The target is a MerR family transcriptional regulator from unclassified Gammaproteobacteria, possibly a single domain of it.

Target sequence: MSDSRTYTIGEMAKEFEVTSRTLRLYEEEGLLIPERQGTRRIYSERNRVRLRLILRGKRLGWSLAEIKELFDLYDSSHGEEAQLELMLGKLEQRREMLEAQKRDIENALEDLERIVGNAQSALHQIKTG

Starting nanobody (VHH), numbered sequentially along the chain: QVQLVESGGGLVQAGGSLRLSCAASGSISRYINVGWYRQAPGKQRELVAAIDMYGLTDYADSVKGRFTLSRDNAKNTVYLQMNSLKPEDTAVYYCNVNGDRAYWGQGTQVTVSS

The two are predicted to dock like this:
């Protein structure tokens, strides 16, 4: 009597481009709890949503512990103000980190262009000298 | 427990617009994911649009640019503005919130005629 699709661990791993080992780790950490049918793990659409959110949190620079803290805060109660303040603080820190990385990449590309130009000039002088 | 009641469905011509509403019996801001799914006859239920605990919105590829999800936390209501409707958008649309468990409304029928 299912009113929604379920997923195997293989289907989840393939869709999100993660390993089955990663999914088992998330289960061990209490982040992603599938149902069991014998020895098989059965993931619901709810589980699929949570996996997506774990991966998004990781891309935003959150640790698994921080993601779990946020899930627990939402699951048990609330104080929406506290939830938003925690989220905004973490996001601002991540934005600053990404902007710094962007500047570093831009500087590296600038240096590369200078090195290329110097090498080209040197090669030209050899060929025409 | 939260109760979800969808409204705003109906019959509309292709190219038309509809706005779906989902009224919740309690706060929707406490859920990690809030949004809309749809199910056409003979098909599996699929995500249409949802907003997550990070404030990021997901849209199915087939509806991007045409549908807009919004919410009014003061009214505990989630809206789906559906523009440029196509016959393939015909389905029962379900409101969904995800928290300690998933909660679903009973659905509202959207029918798009050519």
């Amino acid at each position: 009597m299912s009113d929604s699709r379920t997923y195997t661990i293989g289907e989840m791993a393939k869709e999100f481009e993660v390993t089955s080992r990663t999914l088992r780790l998330y289960e061990e950490e209490g982040l992603l709890i599938p149902e069991r049918q014998g020895t098989r793990r059965i993931y619901s659409e709810r589980n699929r949503v949570r996996l997506r959110l774990i991966l998004r949190g990781k891309r935003l620079g959150w640790s698994l512990a921080e993601i779990k803290e946020l899930f627990d805060l939402y699951d048990s109660s609330h104080g929406e103000e506290a939830q938003l303040e925690l989220m905004l603080g973490k996001l601002e820190q991540r934005r600053e980190m990404l902007e710094a990385q962007k500047r570093d990449i831009e500087n590296a590309l600038e240096d590369l262009e200078r090195i290329v130009g110097n090498a080209q000039s040197a090669l030209h002088q050899i060929k025409t000298g | 427990q939260v109760q979800l009641v969808e409204s705003g469905g109906g019959l509309v011509q292709a190219g038309g617009s509809l706005r779906l509403s989902c009224a919740a019996s309690g706060s929707i801001s406490r859920y990690i994911n809030v949004g809309w799914y749809r199910q056409a006859p003979g098909k599996q239920r699929e995500l249409v649009a949802a907003i997550d605990m990070y404030g990021l919105t997901d849209y199915a590829d087939s509806v991007k640019g045409r549908f807009t999800l919004s919410r009014d936390n003061a009214k505990n209501t989630v809206y789906l503005q559906m523009n440029s409707l196509k016959p393939e958008d015909t389905a029962v649309y379900y409101c969904n919130v995800n928290g300690d468990r998933a909660y679903w409304g009973q659905g509202t029928q959207v029918t798009v005629s050519s």

Nothing was measured in an assay: the structures and all effects on binding are a model's predictions.

The first mutant, N98→D in the binder's CDR3, is predicted to strengthen binding and becomes the working design. The asparagine rests against target R46, whereas the aspartate only grazes R46 and V49. Binder G99 trades its hydrogen bonds to target R46 and R50 for a backbone-to-backbone bond with R46, and binder I32 exchanges target F71 for V49. An acid might suit this arginine-rich helix, but it forms no salt bridge, and the contacts do not clearly explain the gain.

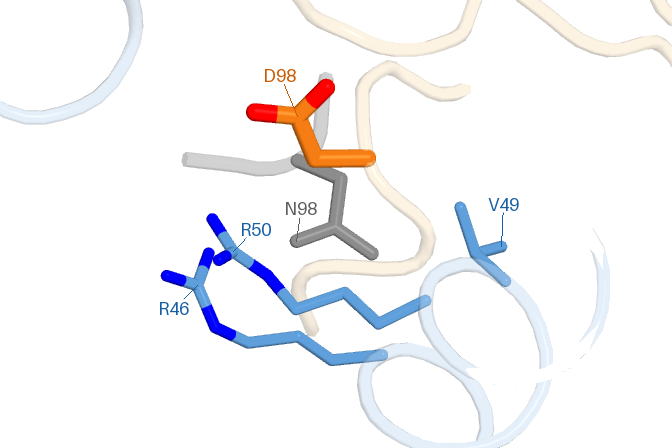
N98→D is shown with target R46, V49 and R50, with the old side chain gray, the new one orange and target residues blue. Throughout, dashed lines are the polar contacts of just the one model drawn; some don't hold up in repeat predictions, and the text doesn't count them.

R101→I, also in CDR3, is predicted to be neutral and is not kept. The arginine scarcely reaches target S4, near the N-terminus, while the isoleucine packs against it. Neither the lost charge nor the added contact appears to matter much.

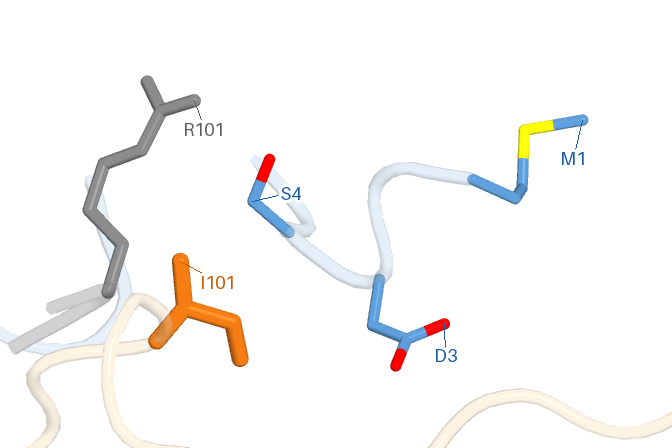
R101→I is shown with target M1, D3 and S4.

For D58→N in CDR2, binding is predicted to be unchanged, so the aspartate stays. It forms salt bridges with target R52 and R56, which the uncharged amide replaces with simple packing against R52. These ion pairs seem dispensable, perhaps because they gain little over interactions with water.

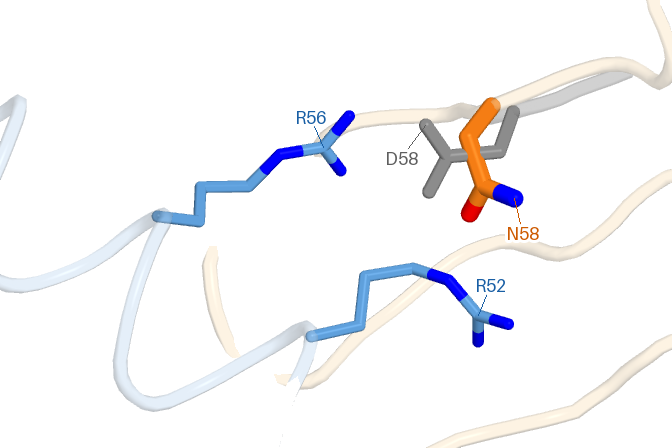
D58→N is shown with target R52 and R56.

The CDR1 mutation I32→F is predicted to be beneficial and joins the working design. The isoleucine lies against target V49, R50, L53 and Y74. Phenylalanine keeps these partners and also reaches R46, while binder S29 gains contact with target E80. The larger ring probably fills more of this patch, where aliphatic and aromatic side chains meet the nonpolar stems of arginines.

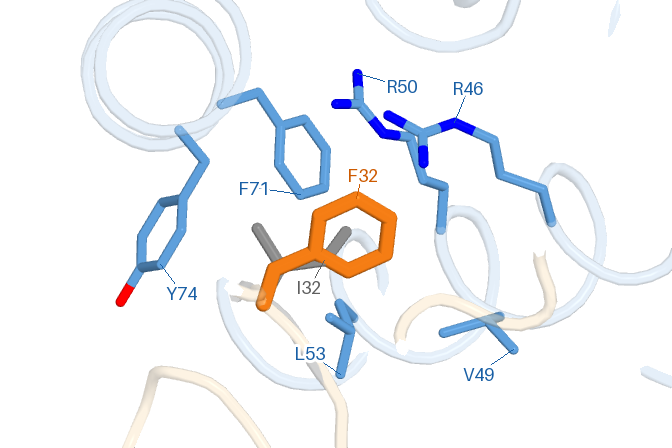
I32→F is shown with target R46, V49, R50, L53, F71 and Y74.

A102→S in CDR3 is predicted to have no appreciable effect and is set aside. The alanine has no stable contact with the target, and the serine merely brushes target R46, so its hydroxyl appears to add little.

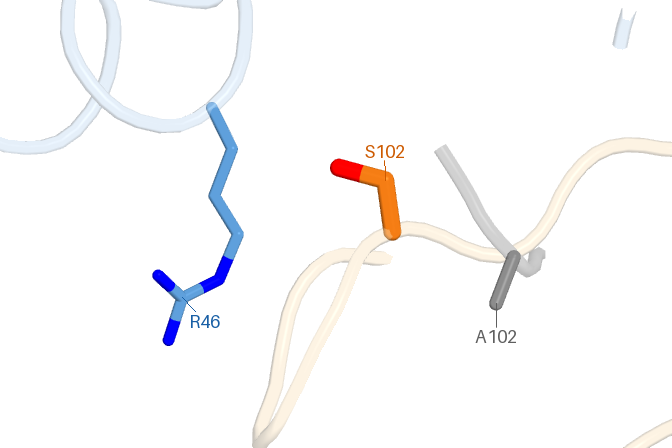
A102→S is shown beside target R46, with the old binder superimposed on the new pose.

Together, L56→Y + D100→S + A102→S are predicted to strengthen binding, and all three enter the working design. In CDR2, the leucine packs against target R56 alone, whereas the tyrosine spans R56 and L60. In CDR3, D100 hardly meets target R46, but S100 hydrogen-bonds to it through the backbone and lies against target D75. Binder W104 also gains contact with target M1, while binder S29 loses target E80. The tyrosine may cover more nonpolar surface, and the serine may avoid repulsion from D75. Since A102→S alone is predicted to be neutral, the other two mutations are the likelier contributors, but their effects cannot be separated.

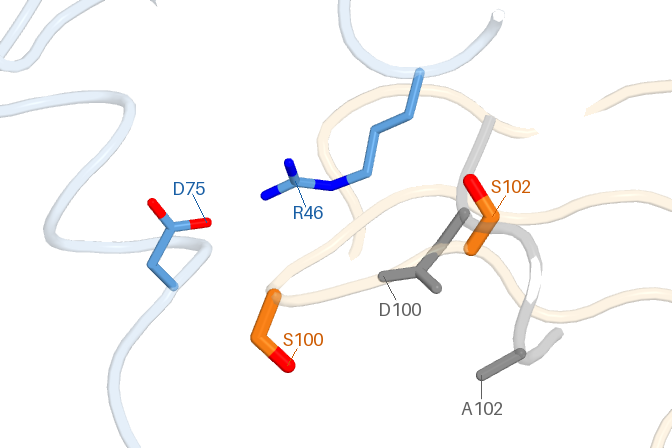
D100→S and A102→S are shown with target R46 and D75, with the old binder superimposed on the new pose.

With R101→K, the predicted effect is neutral, and the arginine remains. Both basic side chains make only glancing contact with target R46. Taken with the isoleucine mutant, this suggests a tolerant CDR3 position at the margin of the interface.

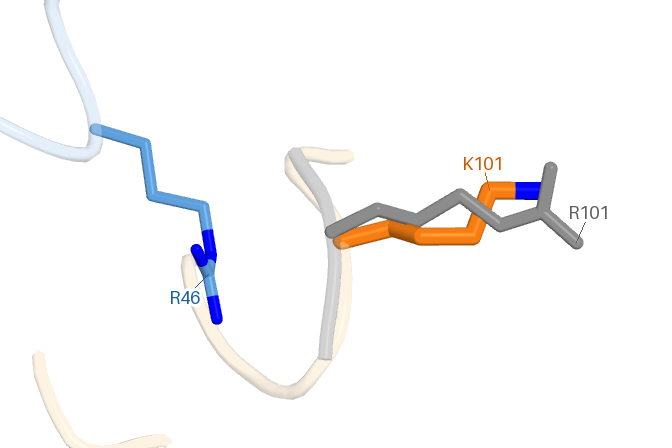
R101→K is shown with target R46.

G55→V in CDR2 is predicted to leave binding as it is and is not adopted. Neither residue holds a contact with the target. The loop apparently accommodates a branched side chain, but offers it no target surface to cover.

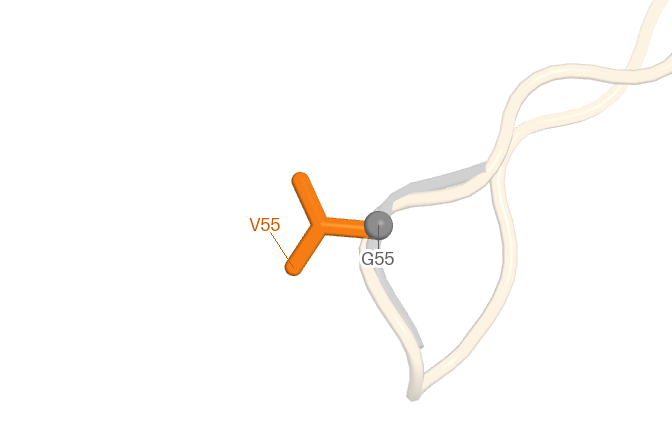
G55→V is shown with no target residue close enough to be drawn.

G99→A in CDR3 is predicted to weaken binding, so the glycine is retained. The backbone hydrogen bond to target R46 survives, and the changes lie elsewhere. Binder Q44, Y56 and D98 lose their contacts with target R5, L60 and R46, respectively, while binder Y54 and D58 pick up packing against target W62 and R52. The loop may need the compactness or backbone freedom of glycine, so that even a methyl group alters how the nanobody sits.

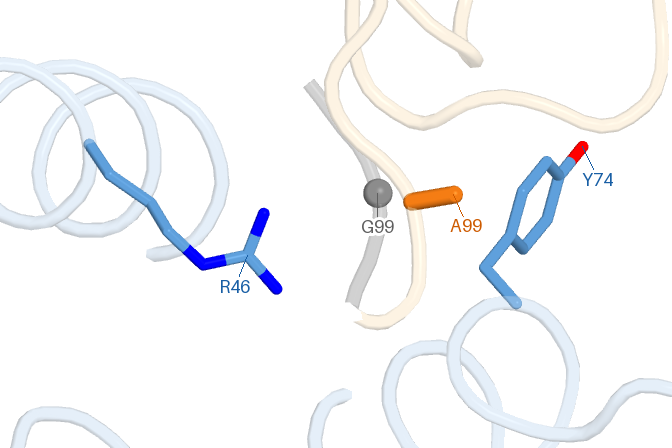
G99→A is shown with target R46 and Y74.

The prediction for D98→Q is neutral, and the working design is unchanged. The aspartate by now packs against target R46, and the glutamine touches both R46 and V49. Binder F32 loses target F71, and the framework residues R45 and Y94 lose target M1. A negative charge is thus apparently not essential at this CDR3 position, although the contacts do not show why glutamine matches aspartate when asparagine falls short.

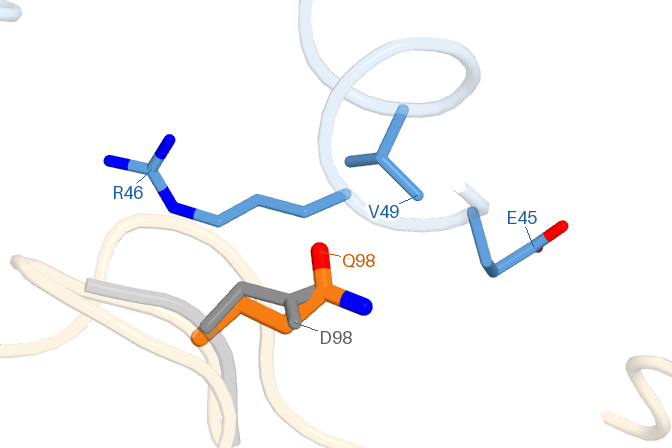
D98→Q is shown with target E45, R46 and V49.

The combination I28→T + N33→Q + G99→A is predicted to be deleterious and is discarded. In CDR1, position 28 has no lasting target contact before or after, and Q33 packs against target V49 just as N33 does. In CDR3, A99 lies against target E45 and lacks the glycine's hydrogen bond to target R46. Among other shifts, binder F32 leaves target V49 and gains D75, and binder Y56 leaves target L60. G99→A is unfavorable by itself and could account for the outcome, leaving the effects of the CDR1 mutations unresolved.

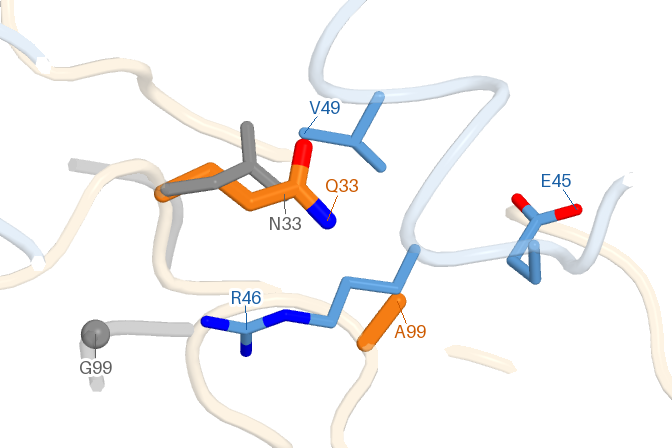
G99→A and N33→Q are shown with target E45, R46 and V49, with the old binder superimposed on the new pose.

D98→L is predicted to weaken binding severely and is rejected. The leucine packs against target V49 but gives up the aspartate's contact with R46. Binder F32, Y56 and Y94 also lose target F71, L60 and M1, respectively. Every polar residue tried here fares better, which suggests that a purely hydrophobic side chain is poorly suited to a place beside the charged R46.

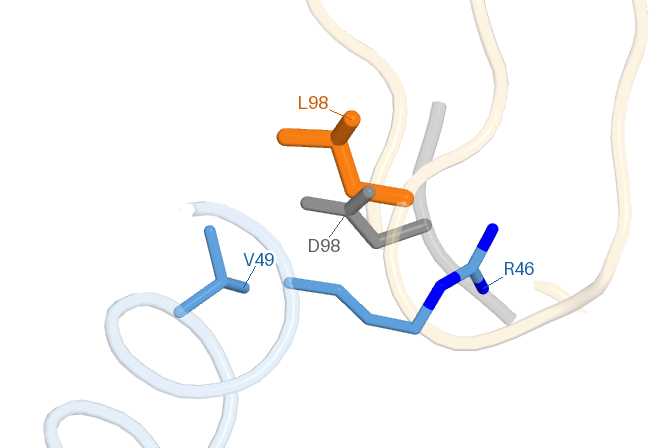
D98→L is shown with target R46 and V49.

For S100→L in CDR3, the predicted effect is deleterious, and the serine stays. Leucine still touches target D75, but the backbone hydrogen bond to target R46 disappears, as do the contacts of binder F32 with target F71 and binder Y56 with target L60. A bulky nonpolar group next to a carboxylate may displace the loop where a small, uncharged polar one fits.

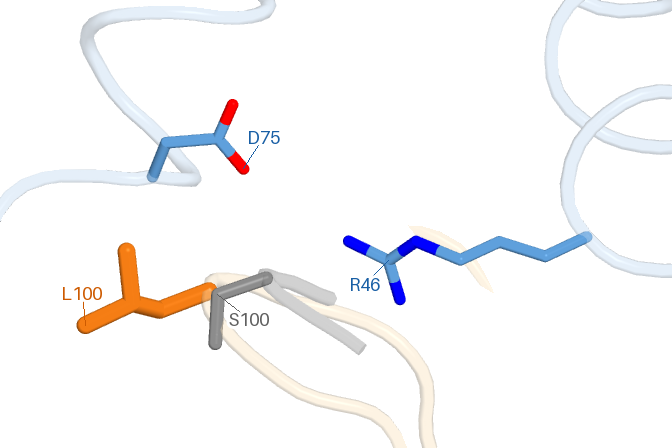
S100→L is shown with target R46 and D75.

S29→W + Y56→S + D58→F is predicted to weaken binding greatly and is not carried forward. In the working design, S29 of CDR1 just reaches target Y74, while in CDR2 Y56 covers target R56 and L60 and D58 pairs with target R56. The mutant cannot be placed reliably on the target, so its contacts are unknown. Removing two partners of R56 while adding two bulky rings could plausibly disrupt the fit, but no single mutation can be blamed.

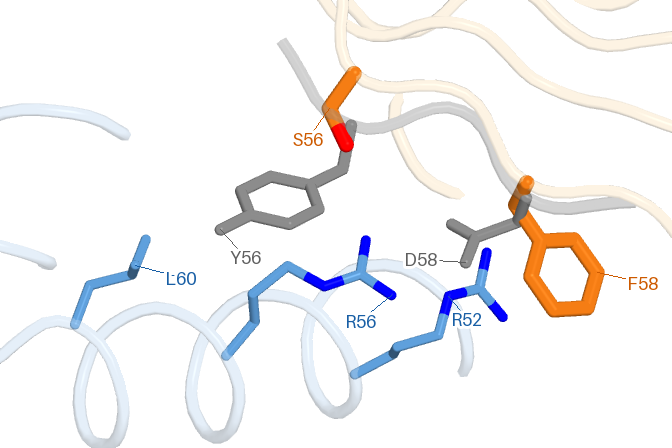
Y56→S and D58→F are shown with target R52, R56 and L60, with the mutant superimposed on the earlier design's pose.

G99→W is predicted to be deleterious, leaving glycine in the working design. The tryptophan keeps the backbone hydrogen bond to target R46 and adds bonds to target R50 and the backbone of Y74. However, binder F32 shifts from target V49 toward D75, binder S100 loses target D75, and binder Q44 loses its bond to target R5. As with alanine, a side chain here seems to disturb the surrounding fit, and the extra hydrogen bonds do not compensate.

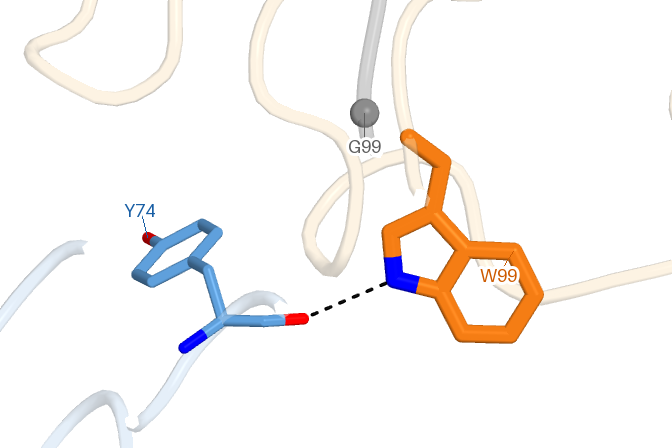
G99→W is shown with target Y74.

M53→I in CDR2 is predicted to weaken binding and is not retained. The methionine reaches into a hydrophobic cluster of target L53, L70, F71 and Y74. Isoleucine keeps only Y74 and touches target M87 instead, while binder F32, R45 and Y56 lose target F71, M1 and L60, respectively. The long, flexible methionine probably fits a recess that a shorter, β-branched residue cannot fill.

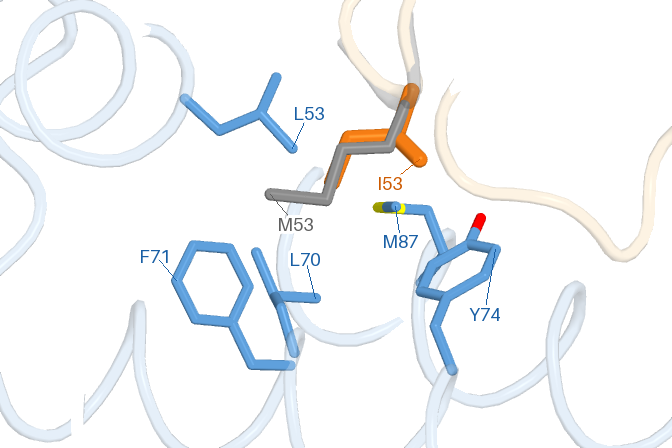
M53→I is shown with target L53, L70, F71, Y74 and M87.

The best design overall carries I32→F + L56→Y + N98→D + D100→S + A102→S. It is predicted to bind far more strongly than the starting nanobody, and its interface is modelled with moderate confidence.

Final sequence: QVQLVESGGGLVQAGGSLRLSCAASGSISRYFNVGWYRQAPGKQRELVAAIDMYGYTDYADSVKGRFTLSRDNAKNTVYLQMNSLKPEDTAVYYCNVDGSRSYWGQGTQVTVSS

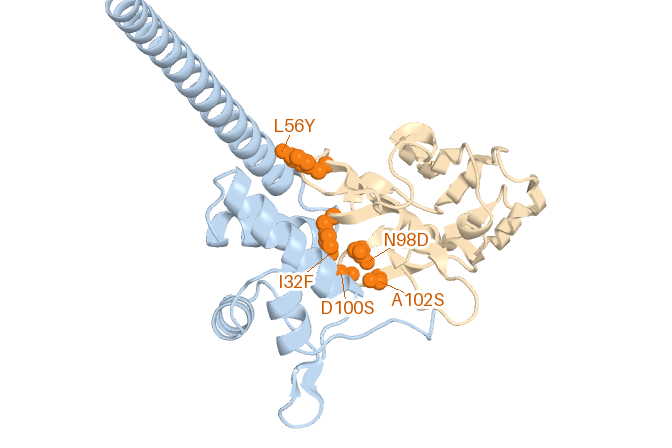
The whole final complex is shown with the target pale blue, the binder pale orange and the side chains that differ from the start as orange spheres.

The predictions favor a binder that covers the hydrophobic face of the target's helices. An aromatic ring at binder position 32 and a flexible methionine at 53 share target L53, F71 and Y74. Binder Y54 and Y56 extend this coverage over target R56 and L60, although Y54 is never varied and Y56 is supported only in combination. Binder D52 and D58 form salt bridges with target R56, of which the latter appears dispensable. The binder's framework adds untested hydrogen bonds from Y37, Q44 and R45 to target E45, R5 and S4, respectively.

Around target R46 and D75, the predictions favor a polar CDR3, with aspartate or glutamine at 98, glycine at 99 and a small polar residue such as serine at 100. Binder positions 55, 101 and 102 tolerate the substitutions tried. The predictions disfavor leucine at 98 or 100, side chains small or large at 99, β-branching at 53, and the joint replacement of S29, Y56 and D58 by tryptophan, serine and phenylalanine.